Client: The target is a ubiquitin-like domain-containing protein from Chloroflexota.

Target sequence: MASIKVIIYDPTGSKKTPVELPGDVPMRRLIPALVSKMGLPTNQGANPITYRLDHRSSGKRLSDDESLADAGVQEDDILSLFPEVTAG

Starting nanobody: DVQLVESGGGLVQAGGSLRVSCAASGRTFDIRAMGWFRQAPGKEREFVAAIRWSSGRTYYADSVKGRFTISRDSAKNTVYLQMNSLKPEDTAVYYCAADGLVSPLVLSEAKDYDYWGQGTQVTVSS

Consultant: All structures and binding outcomes here are computed predictions, and none has been measured in an experiment.

Client: The first trial is L105R in the binder's CDR3, numbering sequentially along each chain. What happens?

Consultant: Predicted affinity decreases sharply. L105 lies against the target's K5, P18 and V19 and forms a backbone hydrogen bond with P18. With arginine, the binder has no reliable placement. A likely reason is that a positive charge replaces a nonpolar contact beside the target's positive K5.

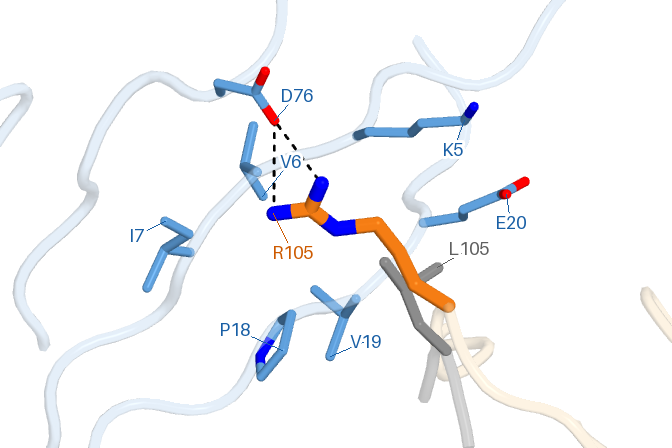
L105R is shown near target K5, P18 and V19, with the old side chain gray, the new one orange and target residues blue. These views use one predicted model apiece and draw its polar contacts as dashes; a bond that most other predictions lack is treated as absent in the text.

Client: What about L101Q/S103V, both in CDR3?

Consultant: The pair causes a large decrease in predicted affinity. Originally, L101 rests on the target's V25, R29 and A33, while S103 pairs backbone to backbone with target E20. The variant's position is uncertain. Glutamine may be too polar for that patch, or valine may disturb the backbone pairing, but their effects cannot be separated here.

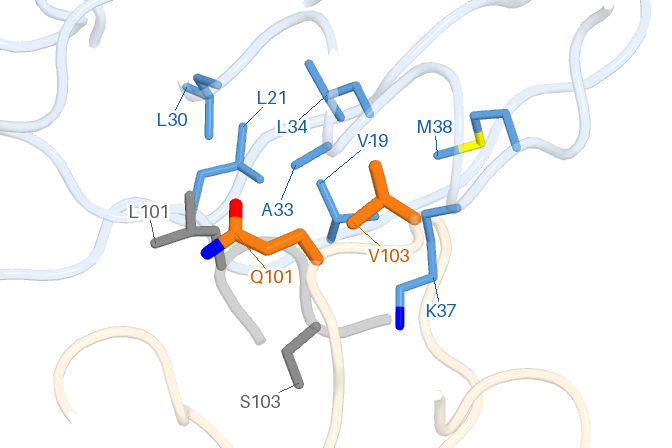
L101Q/S103V is laid onto the earlier design's pose, near target V19, L21, A33 and L34.

Client: How does D99W/D114W fare in the same loop?

Consultant: Predicted affinity falls steeply. Both aspartates form salt bridges with K37 on the target's helix, and no dependable complex emerges with the tryptophans. Large neutral rings cannot balance the lysine's charge, and they may also crowd the loop.

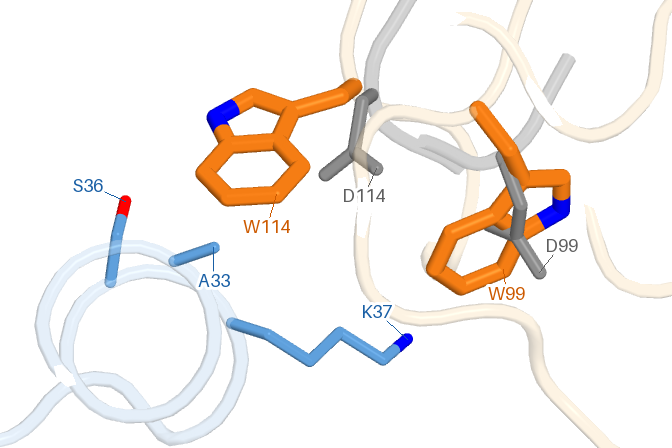
D99W/D114W is shown with target A33, S36 and K37.

Client: And L101F in CDR3?

Consultant: It greatly decreases predicted affinity. Leucine's fit against target V25, R29 and A33 gives way to an unresolved binding mode. Phenylalanine is also nonpolar, so shape seems to matter: a broad, rigid ring may not fit against the helix where leucine does.

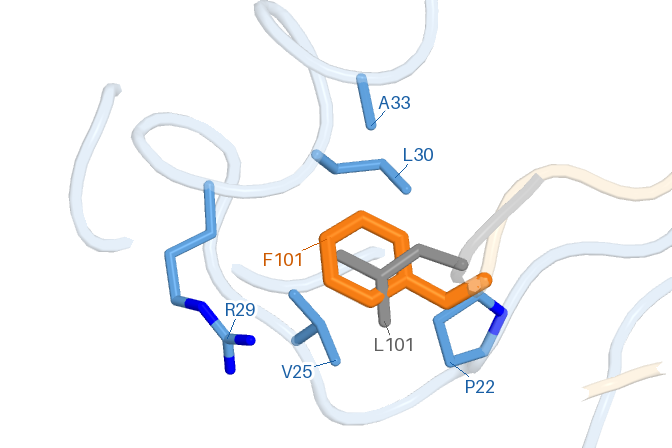
L101F appears beside target V25, R29 and A33.

Client: What does F29S do in the binder's CDR1?

Consultant: Predicted affinity increases, and F29S is carried forward into the best design so far. Neither phenylalanine nor serine touches the target consistently, so the contacts do not explain the gain. An indirect effect on the shape of CDR1 is possible.

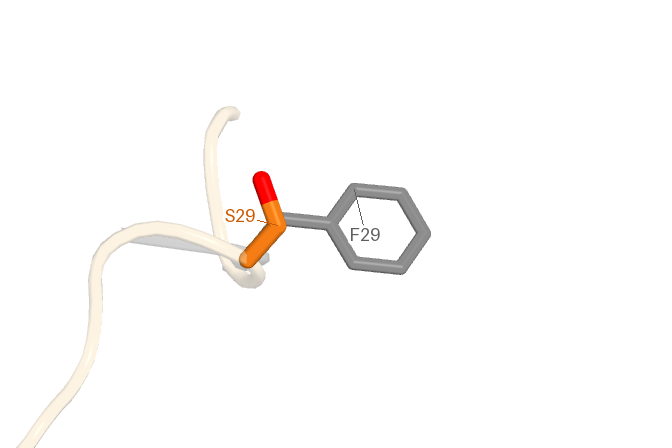
F29S is shown with no target residue close enough to draw.

Client: On that background, what about R32F/R52N, in CDR1 and CDR2 respectively?

Consultant: There is a large drop in predicted affinity. Binder R32 leans on target P22, and binder R52 lies along target E20 and forms a salt bridge with it. The double mutant cannot be placed reliably. Asparagine lacks the reach and charge for that bridge, though either mutation could be responsible.

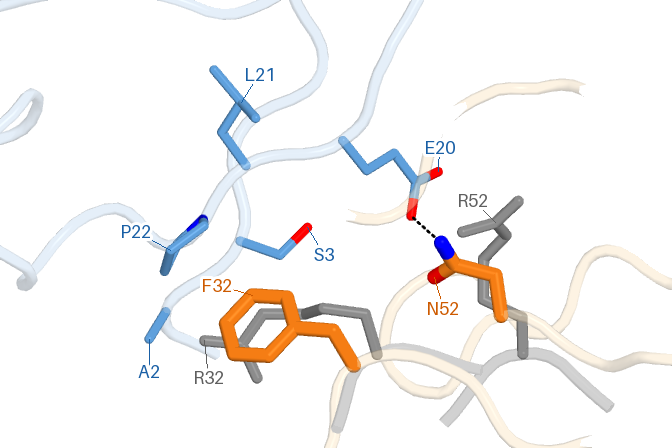
R32F/R52N is shown with target E20, L21 and P22.

Client: How does S54Y in CDR2 compare with the best design so far?

Consultant: Predicted affinity decreases. Serine donates a hydrogen bond to target E20, whereas tyrosine only grazes target M1 and S3. Tyrosine has a hydroxyl too, but probably holds it too far out to serve the same partner.

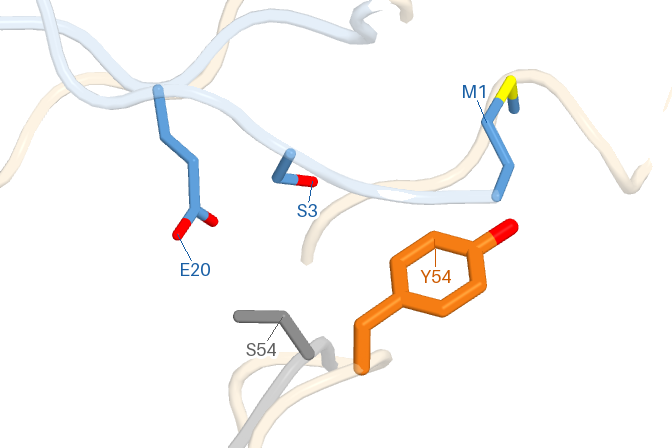
S54Y appears with target M1, S3 and E20.

Client: What happens with R32F alone?

Consultant: Predicted affinity drops a long way. Arginine's contact with target P22 is replaced by no clear binding arrangement. This mutation is therefore damaging even with binder R52 intact, perhaps because a rigid ring cannot adapt to the surface as a flexible chain can.

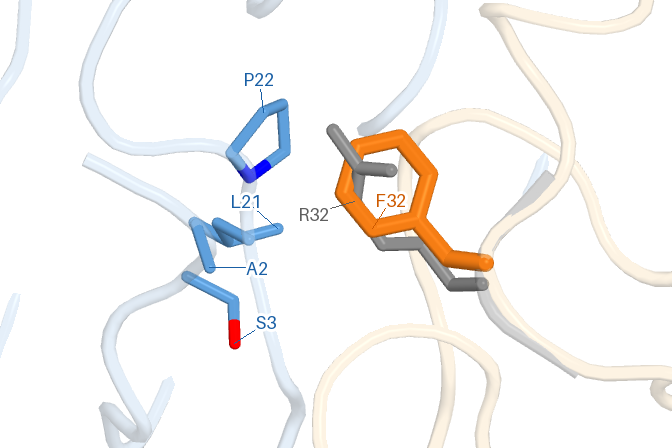
R32F is shown beside target A2, S3, L21 and P22.

Client: Back in CDR3, what comes of P104N/L105I?

Consultant: A large decrease in predicted affinity. Binder position 104 trades packing against target K37 for a hydrogen bond to it. I105 still covers target K5, P18 and V19 and also reaches E20, but the backbone bond to P18 disappears. Binder S54 loses its bond to target E20 as well, suggesting that the disturbance spreads beyond CDR3.

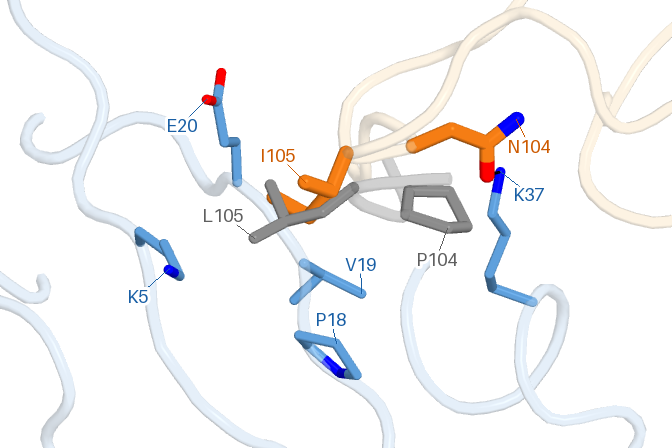
P104N/L105I is shown with target K5, P18, V19, E20 and K37.

Client: And P104N by itself?

Consultant: Predicted affinity again decreases greatly. Proline sits against target K37, while asparagine only brushes target T17, V19 and K37. Proline's ring probably supplies both a nonpolar surface and a restraint on the loop. Since this mutation suffices for a large loss, the previous trial says little about L105I alone.

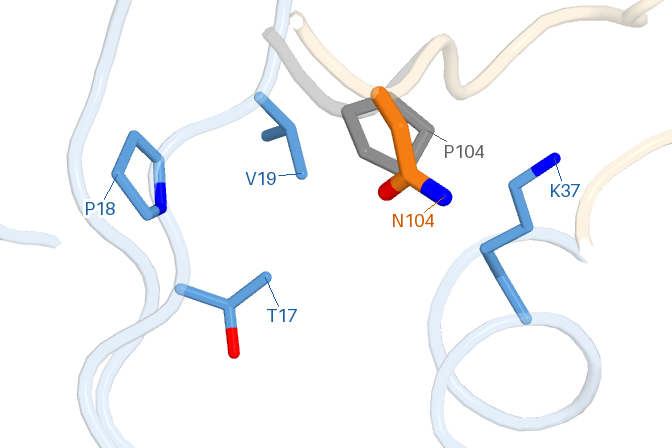
P104N appears near target T17, V19 and K37.

Client: What does S54I do in CDR2?

Consultant: It lowers predicted affinity. The hydrogen bond to target E20 is lost, leaving only a glancing contact with target M1. Together with the tyrosine result, this suggests that the position needs a small hydrogen bond donor more than extra bulk.

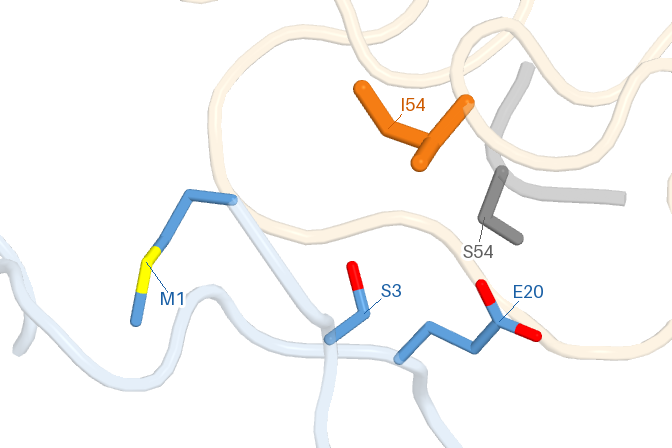
S54I is shown with target M1, S3 and E20.

Client: How does L101F fare now that F29S is present?

Consultant: The decrease in predicted affinity is large here too. In this background, L101 nestles against target P22, V25, R29 and A33, and phenylalanine again leaves the complex ill defined. The CDR1 mutation apparently does nothing to accommodate the ring.

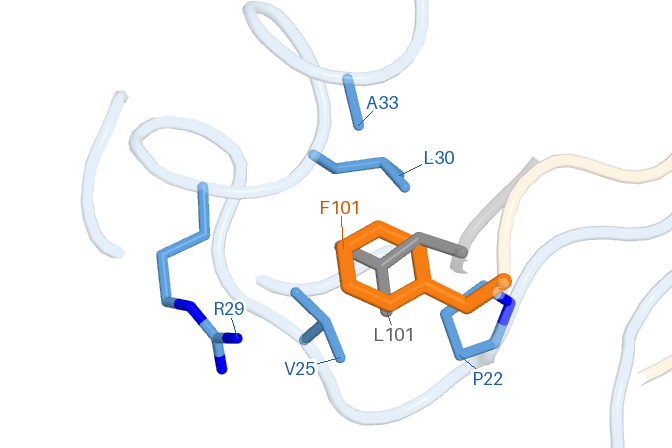
L101F is shown among target P22, V25, R29 and A33.

Client: What about R32W in CDR1?

Consultant: Predicted affinity falls sharply. Where arginine rests on target P22, tryptophan yields no trustworthy placement of the binder. This echoes phenylalanine and strengthens the inference that aromatic bulk fits poorly here.

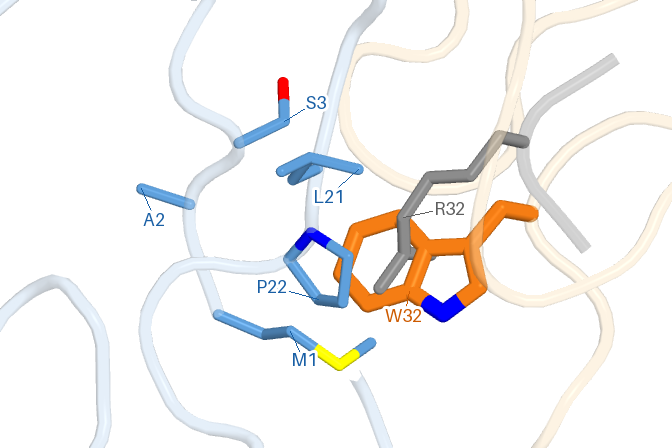
R32W appears with target M1, S3, L21 and P22.

Client: What is the effect of D112G in CDR3?

Consultant: Predicted affinity decreases substantially. Glycine keeps the backbone hydrogen bond to target K37, but binder D99 loses its salt bridge to that lysine, and binder S54 loses its bond to target E20. Glycine's flexibility may loosen the loop and shift contacts elsewhere.

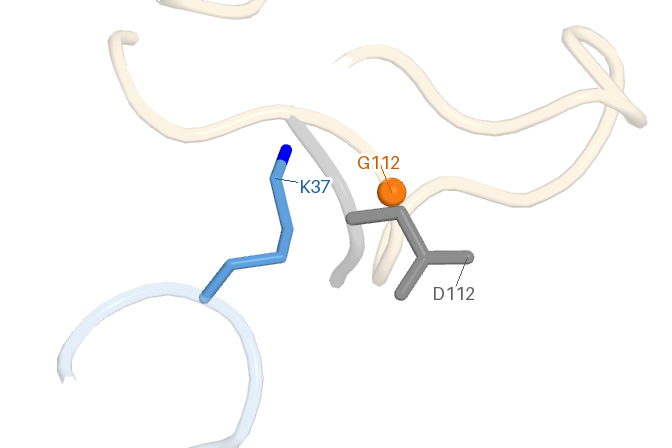
D112G is shown beside target K37.

Client: And S103N, also in CDR3?

Consultant: It brings a steep decrease in predicted affinity. The backbone pairing with target E20 survives, yet binder S54 no longer bonds to E20 and binder P104 no longer rests on target K37. The larger side chain may change how the nanobody seats against the target's strand.

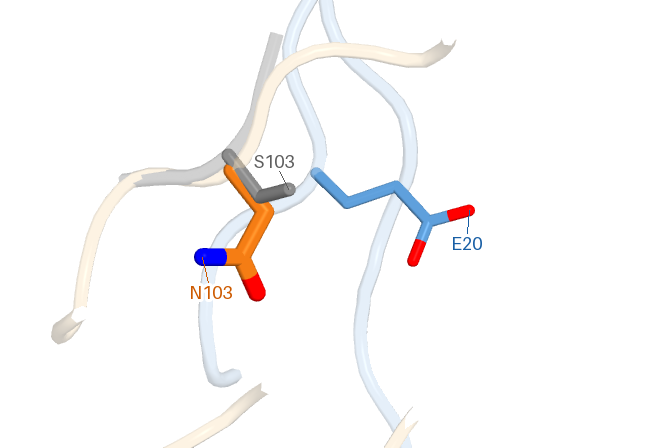
S103N is shown with target E20.

Client: How does R52I/S103I turn out, spanning CDR2 and CDR3?

Consultant: Predicted affinity is far lower. Both original residues engage target E20, R52 through packing and a salt bridge and S103 through its backbone. The variant has no well-defined binding position. Nonpolar side chains plausibly make poor neighbors for the glutamate, but this trial cannot divide the loss between them.

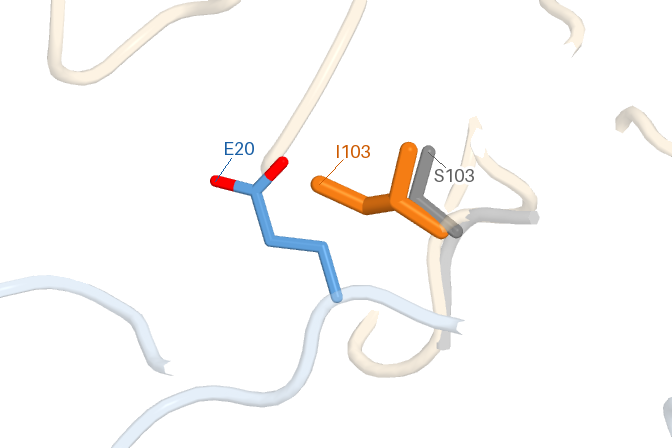
The S103I mutation of this pair is shown with target E20.

Client: What happens with K111R/D112L in CDR3?

Consultant: Predicted affinity increases, so both join F29S in the best design so far. Binder position 111 has no persistent target contact before or after, and L112 keeps aspartate's backbone bond to target K37. These contacts do not explain the gain, and neither mutation can take sole credit. Position 112 can evidently do without a negative charge in this setting.

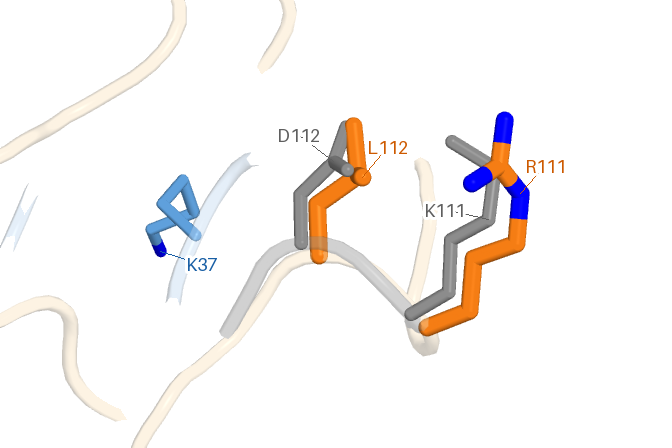
K111R/D112L appears with target K37.

Client: From that design, what does S103I do alone?

Consultant: It decreases predicted affinity greatly. As with asparagine, the backbone bond to target E20 persists while binder S54 loses its bond to the same residue. Polar and nonpolar replacements both do poorly, which suggests that serine's small size matters even though its contact runs through the backbone.

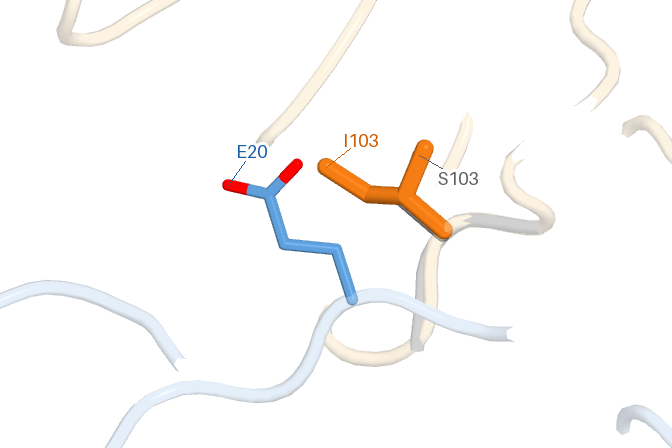
S103I is shown next to target E20.

Client: What about R32M in CDR1?

Consultant: Predicted affinity rises, and the mutation is kept. Arginine lies against target P22 alone, whereas methionine spreads across target E20, L21 and P22. Its flexible, unbranched, nonpolar chain can probably follow this surface in a way that phenylalanine and tryptophan cannot.

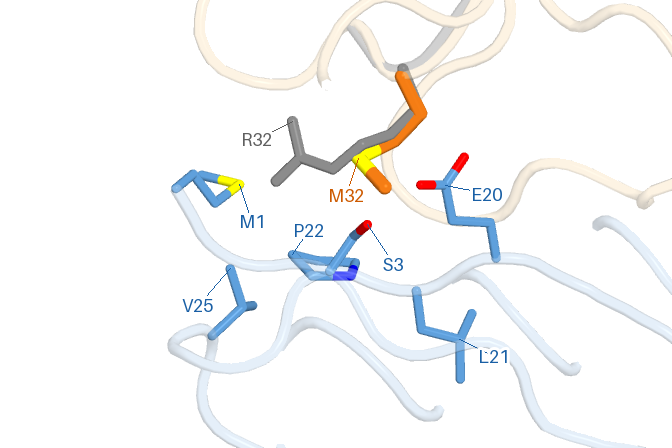
R32M is shown with target E20, L21 and P22.

Client: Which design is best overall?

Consultant: The one carrying F29S/R32M/K111R/D112L. Its predicted affinity is far higher than the starting nanobody's, and its interface is modelled with confidence.

Final sequence: DVQLVESGGGLVQAGGSLRVSCAASGRTSDIMAMGWFRQAPGKEREFVAAIRWSSGRTYYADSVKGRFTISRDSAKNTVYLQMNSLKPEDTAVYYCAADGLVSPLVLSEARLYDYWGQGTQVTVSS

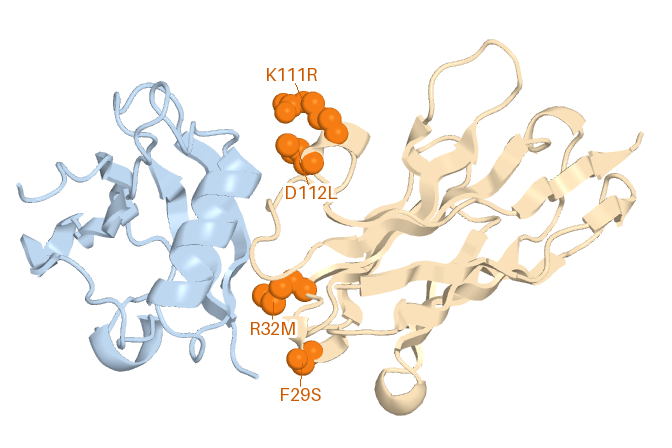
The whole final complex is shown with the target pale blue, the binder pale orange and the side chains of F29S/R32M/K111R/D112L as orange spheres.

Client: So what does this target want from a binder?

Consultant: The predictions favor a CDR3 that pairs with the target's strand and lays nonpolar side chains between that strand and the helix. Binder S103 and L105 make backbone bonds to target E20 and P18 respectively, with leucines at binder positions 101 and 105 and proline at 104 supplying packing. Binder V102, which no trial changes, sits centrally against target V19, L21, A33, L34 and K37. Methionine at binder position 32 extends the packing around target P22.

Around that core, they favor partners for the target's charges. Target E20 takes a positive side chain and a small hydrogen bond donor, binder R52 and S54. Target K37 takes the acidic binder residues D99 and D114, plus backbone bonds from V102 and L112. Target R29 pairs with binder D30, although binder R27 puts a like charge nearby. No trial isolates any one of these salt bridges.

The predictions argue against aromatic rings at binder positions 32 and 101, larger residues at 54 and 103, asparagine at 104, arginine at 105, glycine at 112, and replacing both D99 and D114 with tryptophan. They favor preserving binder residues 101 to 105 and seeking gains in the surrounding loop positions.